Scientist: How can a nanobody grip a site where greasy side chains lie among acidic ones and exposed backbone? The target is an HTH gntR-type domain-containing protein.

Target sequence: MKDDGRPLFLRIAEQVENSIVDGTLATEAQVPSTNELAAFHRINPATAAKGVNQLVTDGILYKKRGIGMFVAEGARERLLERRRESFARQYLAPLMAEADKLGLAADELKKMIDGWGDRT

Starting nanobody: EVQLVESGGGLVQPGGSLTLSCAASGFTVSRYTMAWYRQAPGKKRELVAFIWGESNALYMDSVKGRFTISRDNAKNSVYLQMNSLRAEDTAVYYCAAFDSKSDELSWGQGTLVTVSS

The predicted pose of the binder on its target:
């Protein structure tokens, strides 16, 4: 587990989310129990439960009583949509701020973007 | 008695590949969540990957796309296929199994992987 200064429960949640996004965990796949996650990540069960419960609250996982937790239908799509929404804040907003400092007009940015695609 | 015996470690050049094996006795690997860990000199033992259910696996970001965890139920064994090896992959690799009755891990003795040119 990468220690990047974030709370452990968020890092647990992100690991599961990343595996759903890349297709490693399919719809309806069972997720390890909170006790298994706690043991494997060497953290207390309350921290593991907090991470997984966040995913249940977000509709990414659902619980089957007495059985465990499973990847909800539509989870990948919801995660991708969330990532698209955050894309603007994480990348576009800083881009526009720097362009403003450089005096780049929006039309020039569009031309740079169009030309960037031709390089790939 | 639960025993886990790792094998397959050795010296390999950067960019190379290696397959680690973990033979289990005293329990059936298909009924348990199994994992690989590694410990580099002077560092904490860290999770590498774990496998559960019929085909579910999770990987740490540092090895995702390069390592594959698998198991062979007929041989009661778990494997770690390591590709595109780097110097930072040098470590003692440990197999582990989750015991749901005790909520604790059982460990093997480890196998050394050295990645050096």
């Amino acid at each position: 587990m990468k220690d990047d200064g974030r709370p452990l429960f968020l890092r647990i949640a992100e690991q599961v989310e990343n595996s759903i996004v890349d297709g490693t965990l399919a719809t309806e796949a069972q997720v390890p129990s909170t006790n298994e996650l706690a043991a494997f990540h060497r953290i207390n069960p309350a921290t593991a439960a907090k991470g997984v419960n966040q995913l249940v609250t977000d509709g990414i996982l659902y619980k089957k009583r007495g059985i465990g937790m499973f990847v909800a239908e539509g989870a990948r799509e919801r995660l991708l949509e969330r990532r698209r929404e955050s894309f603007a804040r994480q990348y576009l907003a800083p881009l526009m701020a720097e362009a403003d400092k450089l005096g780049l007009a929006a039309d020039e940015l569009k031309k740079m973007i169009d030309g960037w695609g031709d390089r790939t | 008695e639960v025993q886990l015996v790792e094998s397959g470690g050795g010296l390999v050049q950067p960019g190379g590949s290696l397959t680690l094996s973990c033979a289990a006795s005293g329990f059936t690997v298909s009924r348990y969540t199994m994992a690989w860990y590694r410990q580099a000199p002077g560092k904490k033992r860290e999770l590498v990957a774990f496998i559960w259910g019929e085909s579910n696996a999770l990987y740490m970001d540092s090895v995702k796309g390069r390592f594959t965890i698998s198991r062979d139920n007929a041989k009661n064994s778990v494997y770690l296929q390591m590709n595109s090896l780097r110097a930072e992959d040098t470590a003692v690799y440990y197999c582990a199994a989750f015991d749901s009755k005790s909520d604790e891990l059982s460990w093997g003795q480890g196998t050394l992987v050295t990645v050096s040119s």

Colleague: It has to cover the nonpolar surface while giving the polar groups partners. Every structure and effect here comes from computation, not measurement. Numbering is sequential along each chain, with no antibody scheme.

At the start, target Phe40 is surrounded by binder Thr33, Ala35, Tyr37, Leu47, Phe50, Phe98 and Leu105. The binder's CDR2 loop lies against target Leu25, Gln30 and Pro32, and its framework Lys64 forms a salt bridge with target Asp22. Each step modifies the template, meaning the best design so far.

Scientist: Is Thr33Ser with Trp52Thr likely to harm binding?

Colleague: No, the pair is predicted to be beneficial and becomes the template. In CDR1, Ser33 keeps the hydrogen bond to target Glu36 and the contact with Phe40. In CDR2, Trp52 spans target Leu25, Gln30, Val31 and Pro32, whereas Thr52 touches only Pro32. Binder Asn56 takes over the hydrogen bond to the target's Gln30 backbone, so the loop may settle better, though neither substitution can be credited alone.

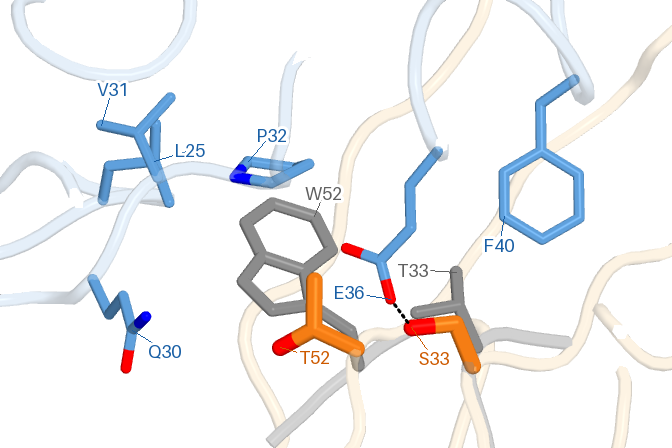
Trp52Thr and Thr33Ser near target Gln30, Pro32, Glu36 and Phe40, with old side chains gray, new ones orange and target residues blue. Throughout, dashed lines are the polar contacts of just the one model drawn; the description keeps to bonds found in a majority of the models.

Scientist: Do Leu58Val and Leu105Trp impair binding?

Colleague: Yes, predicted binding is severely impaired. Leu58 in CDR2 rests on target Leu25 and Pro32, and Leu105 in CDR3 on target Phe40. The variant has no reliable placement. Valine may be too short or tryptophan too bulky.

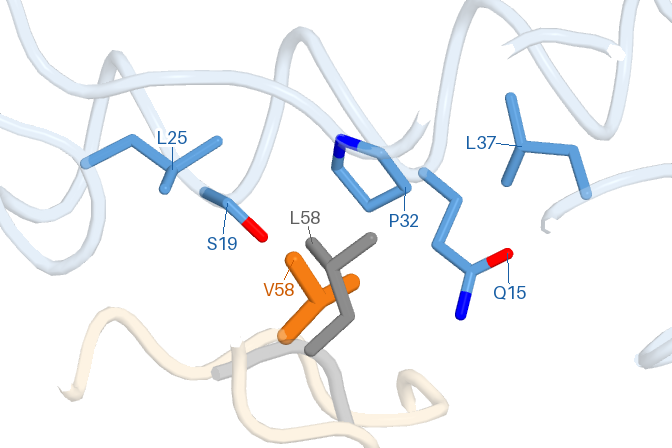
Leu58Val near target Leu25 and Pro32.

Scientist: Are Ser33Met and Phe50Val likely to make the binder stickier?

Colleague: No, it is expected to be far less sticky, with no trustworthy bound structure. Methionine lacks the hydroxyl that bonds to target Glu36, and valine removes a CDR2 ring lying against target Pro32, Leu37 and Phe40. Either loss could matter.

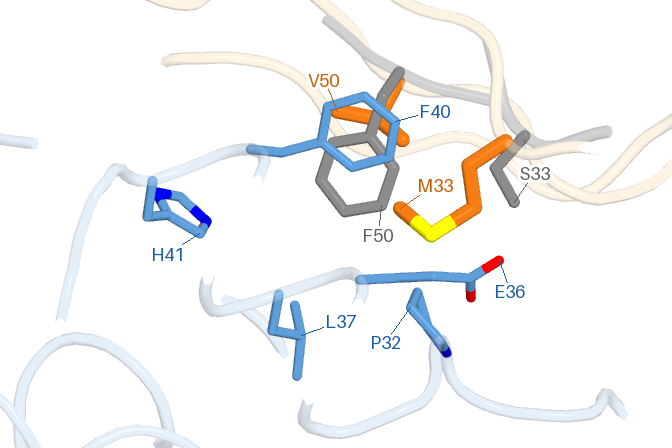
Ser33Met and Phe50Val overlaid on the earlier design's pose, near target Pro32, Glu36 and Phe40.

Scientist: Does Asn56Thr weaken the interaction?

Colleague: No, the modelled interaction tightens, and Thr56 joins the template. It keeps the hydrogen bond to the target's Gln30 backbone and trades contact with Leu25 for Pro32. Threonine's hydroxyl and methyl plausibly suit a backbone group beside a proline ring. Elsewhere, binder Thr52 and Glu54 approach target Glu36, while contacts with target Leu37 and Thr24 lapse.

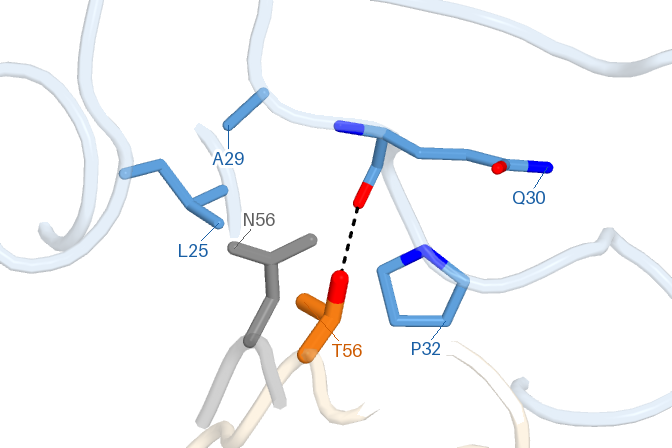
Asn56Thr near target Leu25, Gln30 and Pro32.

Scientist: Is Thr56Gln with Leu105Phe likely to be harmful?

Colleague: Yes, the prediction is weaker binding. Gln56 still touches target Gln30 but loses the backbone hydrogen bond and the Pro32 contact. Phe105 reaches target Ala39 as well as Phe40, while binder Ser33 and Phe98 lose packing against target Glu36. The missing hydrogen bond is one plausible cause.

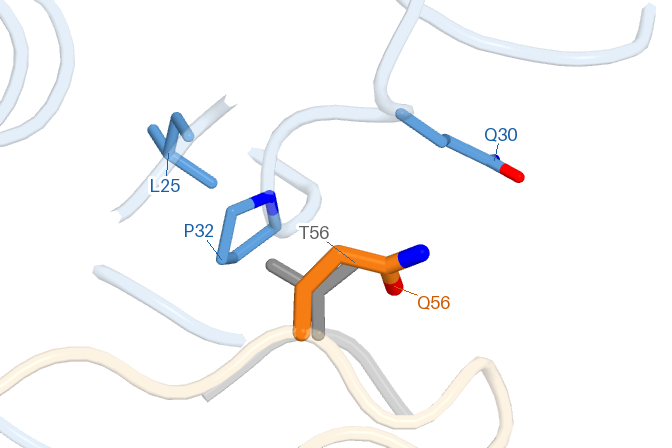
Thr56Gln near target Gln30 and Pro32.

Scientist: Do Thr52Met and Glu54Ser impair binding?

Colleague: Yes, computed binding is impaired. Met52 gains target Gln30 and Val31 but leaves Glu36, and binder Thr56 comes off target Pro32. Ser54 removes a negative charge near target Glu36, yet only grazes Gln30, where the glutamate rests. Any relief of repulsion apparently fails to compensate.

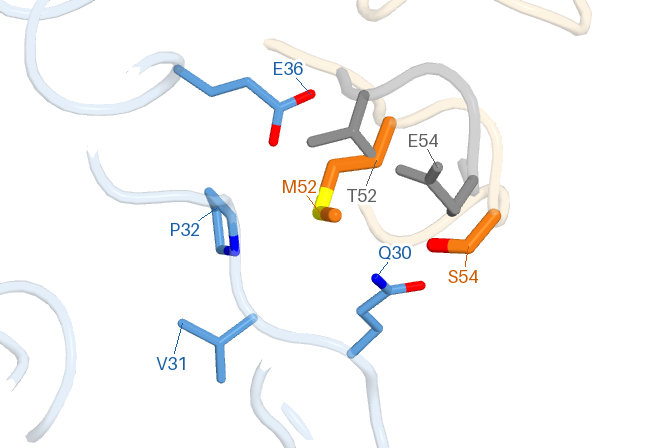
Thr52Met and Glu54Ser near target Gln30, Val31, Pro32 and Glu36.

Scientist: Would Leu58His and Leu105Val make the binder stickier?

Colleague: No, it is predicted to be much less sticky, and its position becomes uncertain. Histidine brings polarity to a spot facing target Leu25 and Pro32, and valine may fall short of target Phe40. This step cannot separate the two.

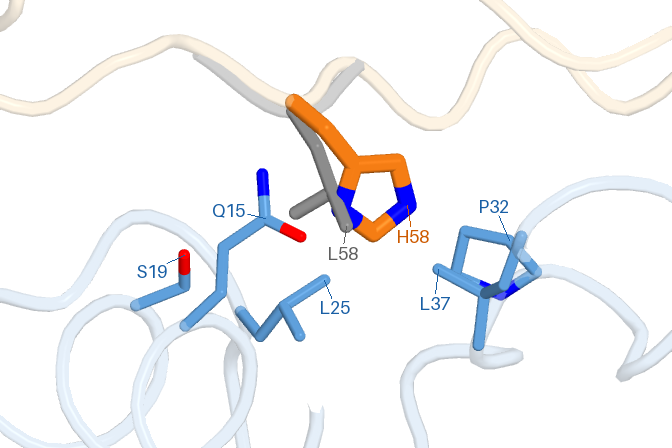
Leu58His overlaid on the earlier design's pose, near target Leu25 and Pro32.

Scientist: Do Ala35Lys and Tyr59Phe weaken the interaction?

Colleague: Yes, greatly, in a prediction that yields no dependable complex. Binder Ala35 sits against target Phe40, whereas binder Tyr59 only brushes target Gln15. A long, charged lysine crowding the Phe40 ring is the likelier cause.

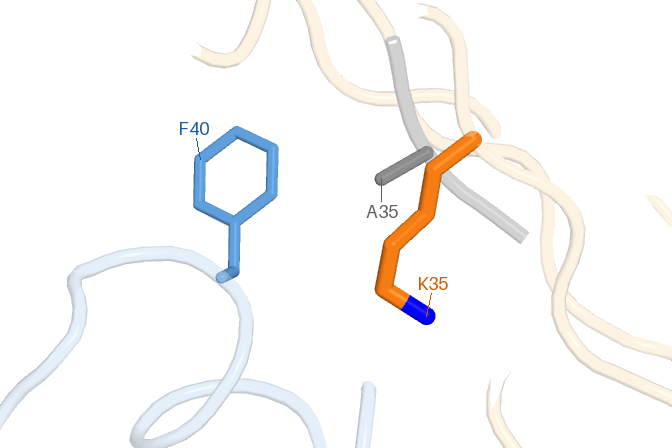
Ala35Lys beside target Phe40.

Scientist: Are Glu54Gly and Thr56Leu likely to harm binding?

Colleague: Yes, the expected harm is large. Gly54 loses touch with target Gln30. Leu56 lies against target Leu25 and Pro32, but its side chain cannot hydrogen bond to the Gln30 backbone. Nonpolar contact seems a poor replacement, and glycine may also loosen the loop.

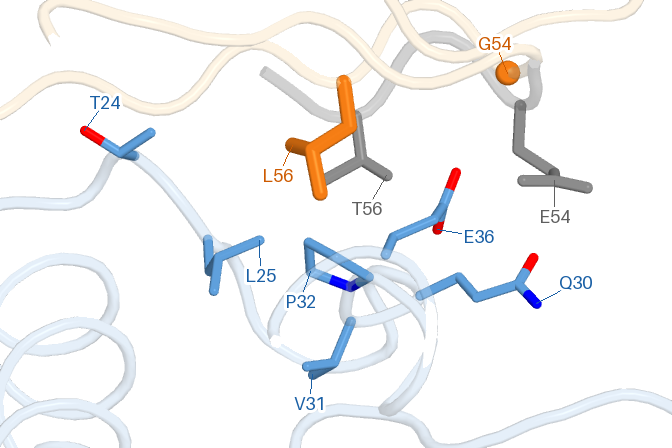
Thr56Leu and Glu54Gly near target Leu25, Gln30 and Pro32.

Scientist: Does Thr52Leu alone impair binding?

Colleague: Yes, predicted binding falls sharply, leaving no credible bound arrangement. Thr52 fits against target Pro32 and Glu36. Leucine is larger and has no hydroxyl, which suggests that this partly polar space prefers a compact residue.

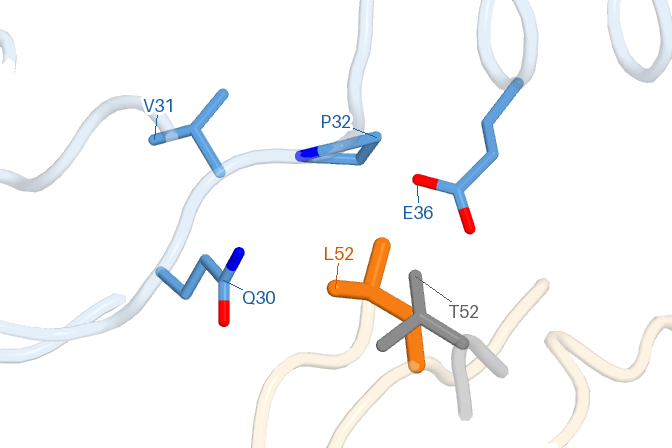
Thr52Leu near target Pro32 and Glu36.

Scientist: Is Ser33Ile likely to make the binder stickier?

Colleague: No, it is computed to be far less sticky and cannot be placed reliably. Ser33 hydrogen bonds to target Glu36 and touches Phe40. Threonine makes that bond too, but isoleucine cannot, and probably pushes hydrocarbon against the carboxylate.

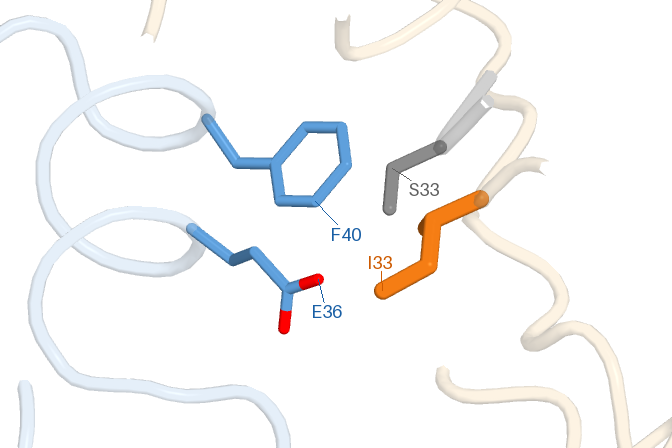
Ser33Ile near target Glu36 and Phe40.

Scientist: Do Phe50Glu and Glu54Tyr weaken the interaction?

Colleague: Yes, the modelled interaction is much weaker, with no clear binding geometry. Phe50 covers target Pro32 and Phe40, where burying a charge should be costly. Tyr54, replacing the glutamate beside target Gln30, may contribute too.

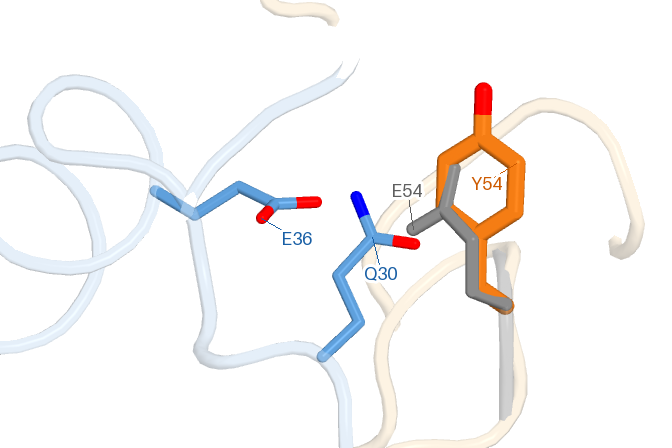
Glu54Tyr overlaid on the earlier design's pose, near target Gln30 and Glu36.

Scientist: Is Thr52Lys with Glu54Asn likely to be harmful?

Colleague: Yes, it is predicted to be very harmful. Lys52 keeps target Pro32, reaches Gln30 and forms a salt bridge with Glu36. Asn54 removes the like charge but holds no lasting contact, and binder Met60 leaves target His41. The charges look better matched, so the contacts do not explain so large a loss.

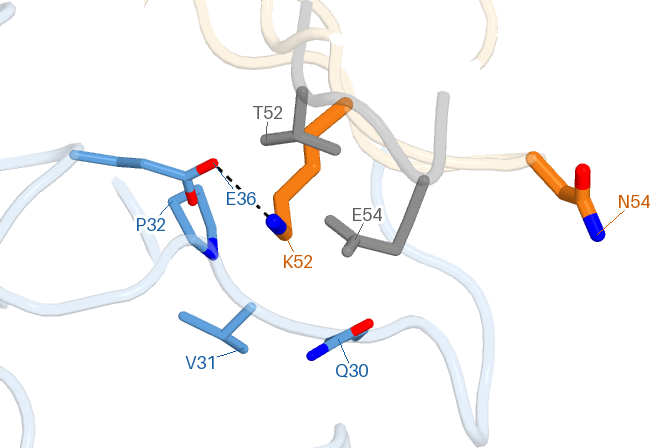
Thr52Lys and Glu54Asn near target Gln30, Pro32 and Glu36.

Scientist: Do Glu54Gly and Leu58Met impair binding?

Colleague: Yes, binding is expected to suffer. Met58 keeps target Leu25 and Pro32 and adds Gln15 and Val16, while Gly54 gives up target Gln30. That loss, or a more flexible loop, may outweigh the added packing.

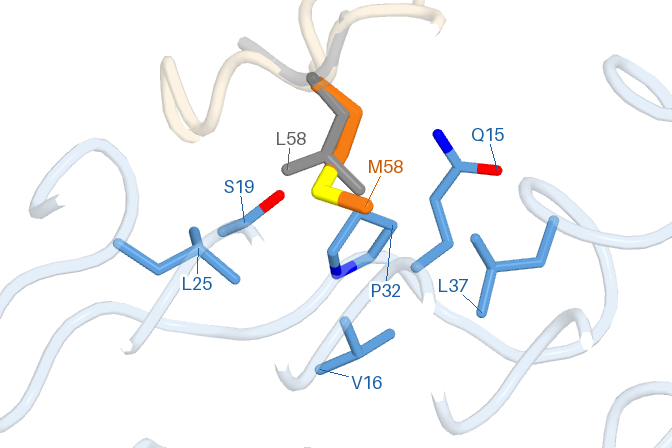
Leu58Met near target Gln15, Val16, Leu25 and Pro32.

Scientist: Would Arg31Ser and Thr52Trp make the binder stickier?

Colleague: No, the prediction is far less sticky. Neither residue at binder position 31 steadily engages the target. Trp52 regains target Leu25, Val31 and the Gln30 backbone bond, but leaves Glu36. Binder Ser33 also loses packing against target Glu36, and binder Glu54 against target Gln30. The large ring may displace its neighbours, though an indirect effect of Arg31Ser remains possible.

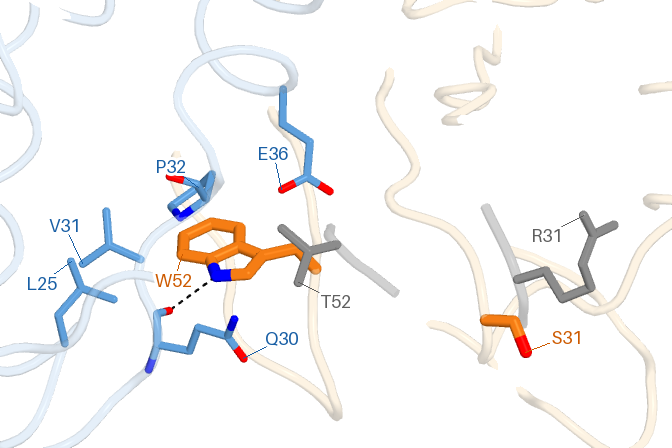
Thr52Trp and Arg31Ser, with target Leu25, Gln30, Pro32 and Glu36.

Scientist: Do Leu58Met and Phe98Tyr weaken the interaction?

Colleague: No, the computed interaction tightens, and both enter the template. Met58 again extends beyond target Leu25 and Pro32 to Gln15 and Val16. In CDR3, Tyr98 keeps target Glu36, Ala39 and Phe40, loses Asn35, and shows no new hydrogen bond. Methionine's flexible reach may help, but it also appears in a losing pair with Gly54, so the credit stays unassigned.

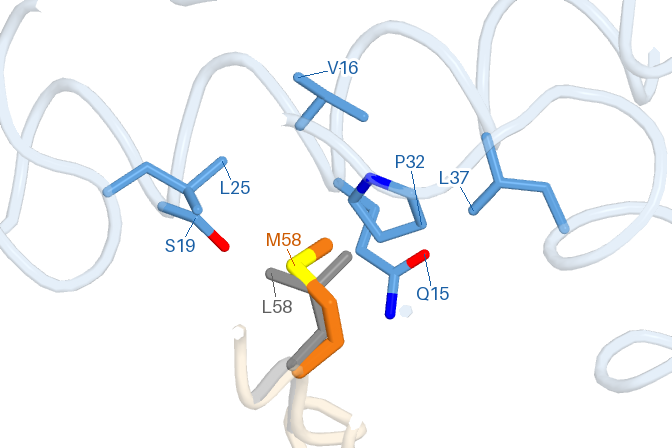
Leu58Met among target Gln15, Val16, Leu25 and Pro32.

Scientist: Is Ser33Tyr with Met58Leu likely to harm binding?

Colleague: Yes, severe harm is predicted, with no convincing complex. Tyrosine puts a large ring where serine fits against target Glu36 and Phe40. Leu58 presumably gives up the packing on target Gln15 and Val16, but earlier templates tolerate it, so suspicion falls mainly on Tyr33.

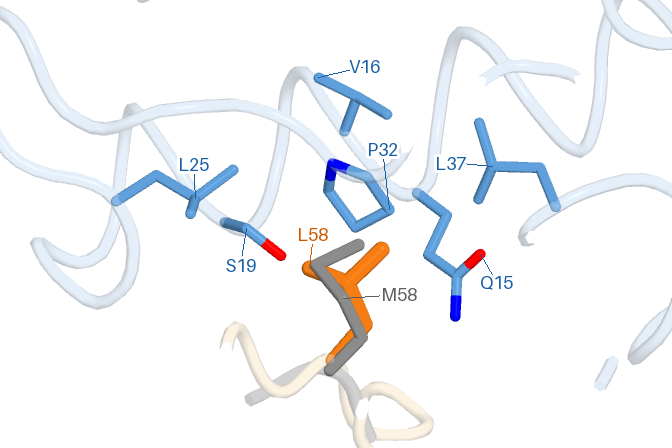
Met58Leu near target Gln15, Val16, Leu25 and Pro32.

Scientist: Do Ser33Trp and Phe50Leu impair binding?

Colleague: Yes, modelled binding is greatly impaired, and the binder's placement is unresolved. Tryptophan replaces the small hydroxyl partner of target Glu36, while leucine removes the flat ring against target Pro32 and Phe40. Extra bulk at one position apparently cannot make up for less at the other.

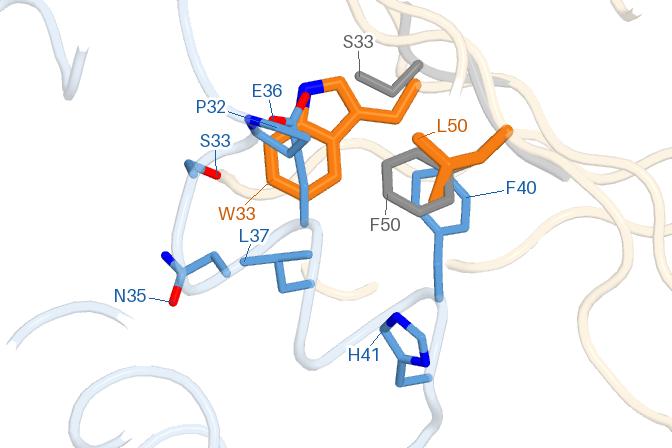
Ser33Trp and Phe50Leu overlaid on the earlier design's pose, near target Pro32, Glu36 and Phe40.

Scientist: Which design comes out best?

Colleague: The one carrying Thr33Ser, Trp52Thr, Asn56Thr, Leu58Met and Phe98Tyr. Its predicted binding is far better than the starting design's, with moderate confidence in the interface.

Final nanobody: EVQLVESGGGLVQPGGSLTLSCAASGFTVSRYSMAWYRQAPGKKRELVAFITGESTAMYMDSVKGRFTISRDNAKNSVYLQMNSLRAEDTAVYYCAAYDSKSDELSWGQGTLVTVSS

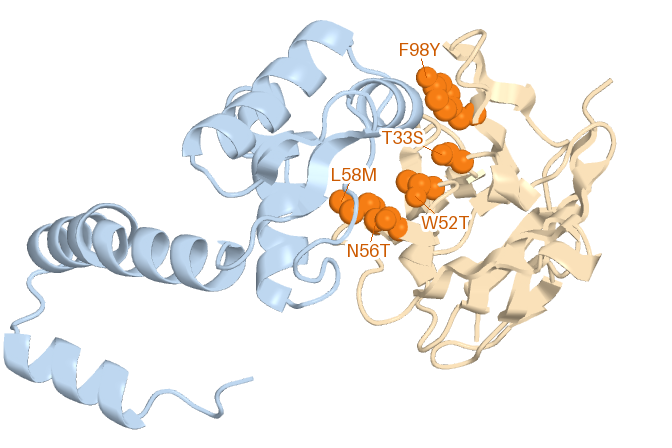
The final complex, with the target pale blue, the binder pale orange and side chains that differ from the start as orange spheres.

Scientist: So what does this target want from a binder?

Colleague: The predictions favor a largely nonpolar cradle for target Phe40, built from the binder's small Ala35, aromatic Tyr37, Phe50 and Tyr98, and aliphatic Leu47 and Leu105. Beside it they favor small hydroxyl residues on the binder: Ser33 bonding to target Glu36, Thr52 against target Pro32 and Glu36, and Thr56 bonding to the target's Gln30 backbone. These three have the clearest support, since each position is also changed alone.

Binder position 58 suits methionine or leucine over target Leu25 and Pro32. Binder Glu54 stays despite the nearby like charge, because every pair replacing it fares worse. The final model also keeps binder Tyr37's bond to the target's Phe40 backbone and binder Lys64's salt bridge to target Asp22, though neither is tested.

The predictions argue against bulk at binder positions 33 and 52, even when it adds contacts or a salt bridge. Less directly, from paired substitutions, they discourage charge at 35 or 50, losing the ring at 50, and losing the hydrogen bond at 56.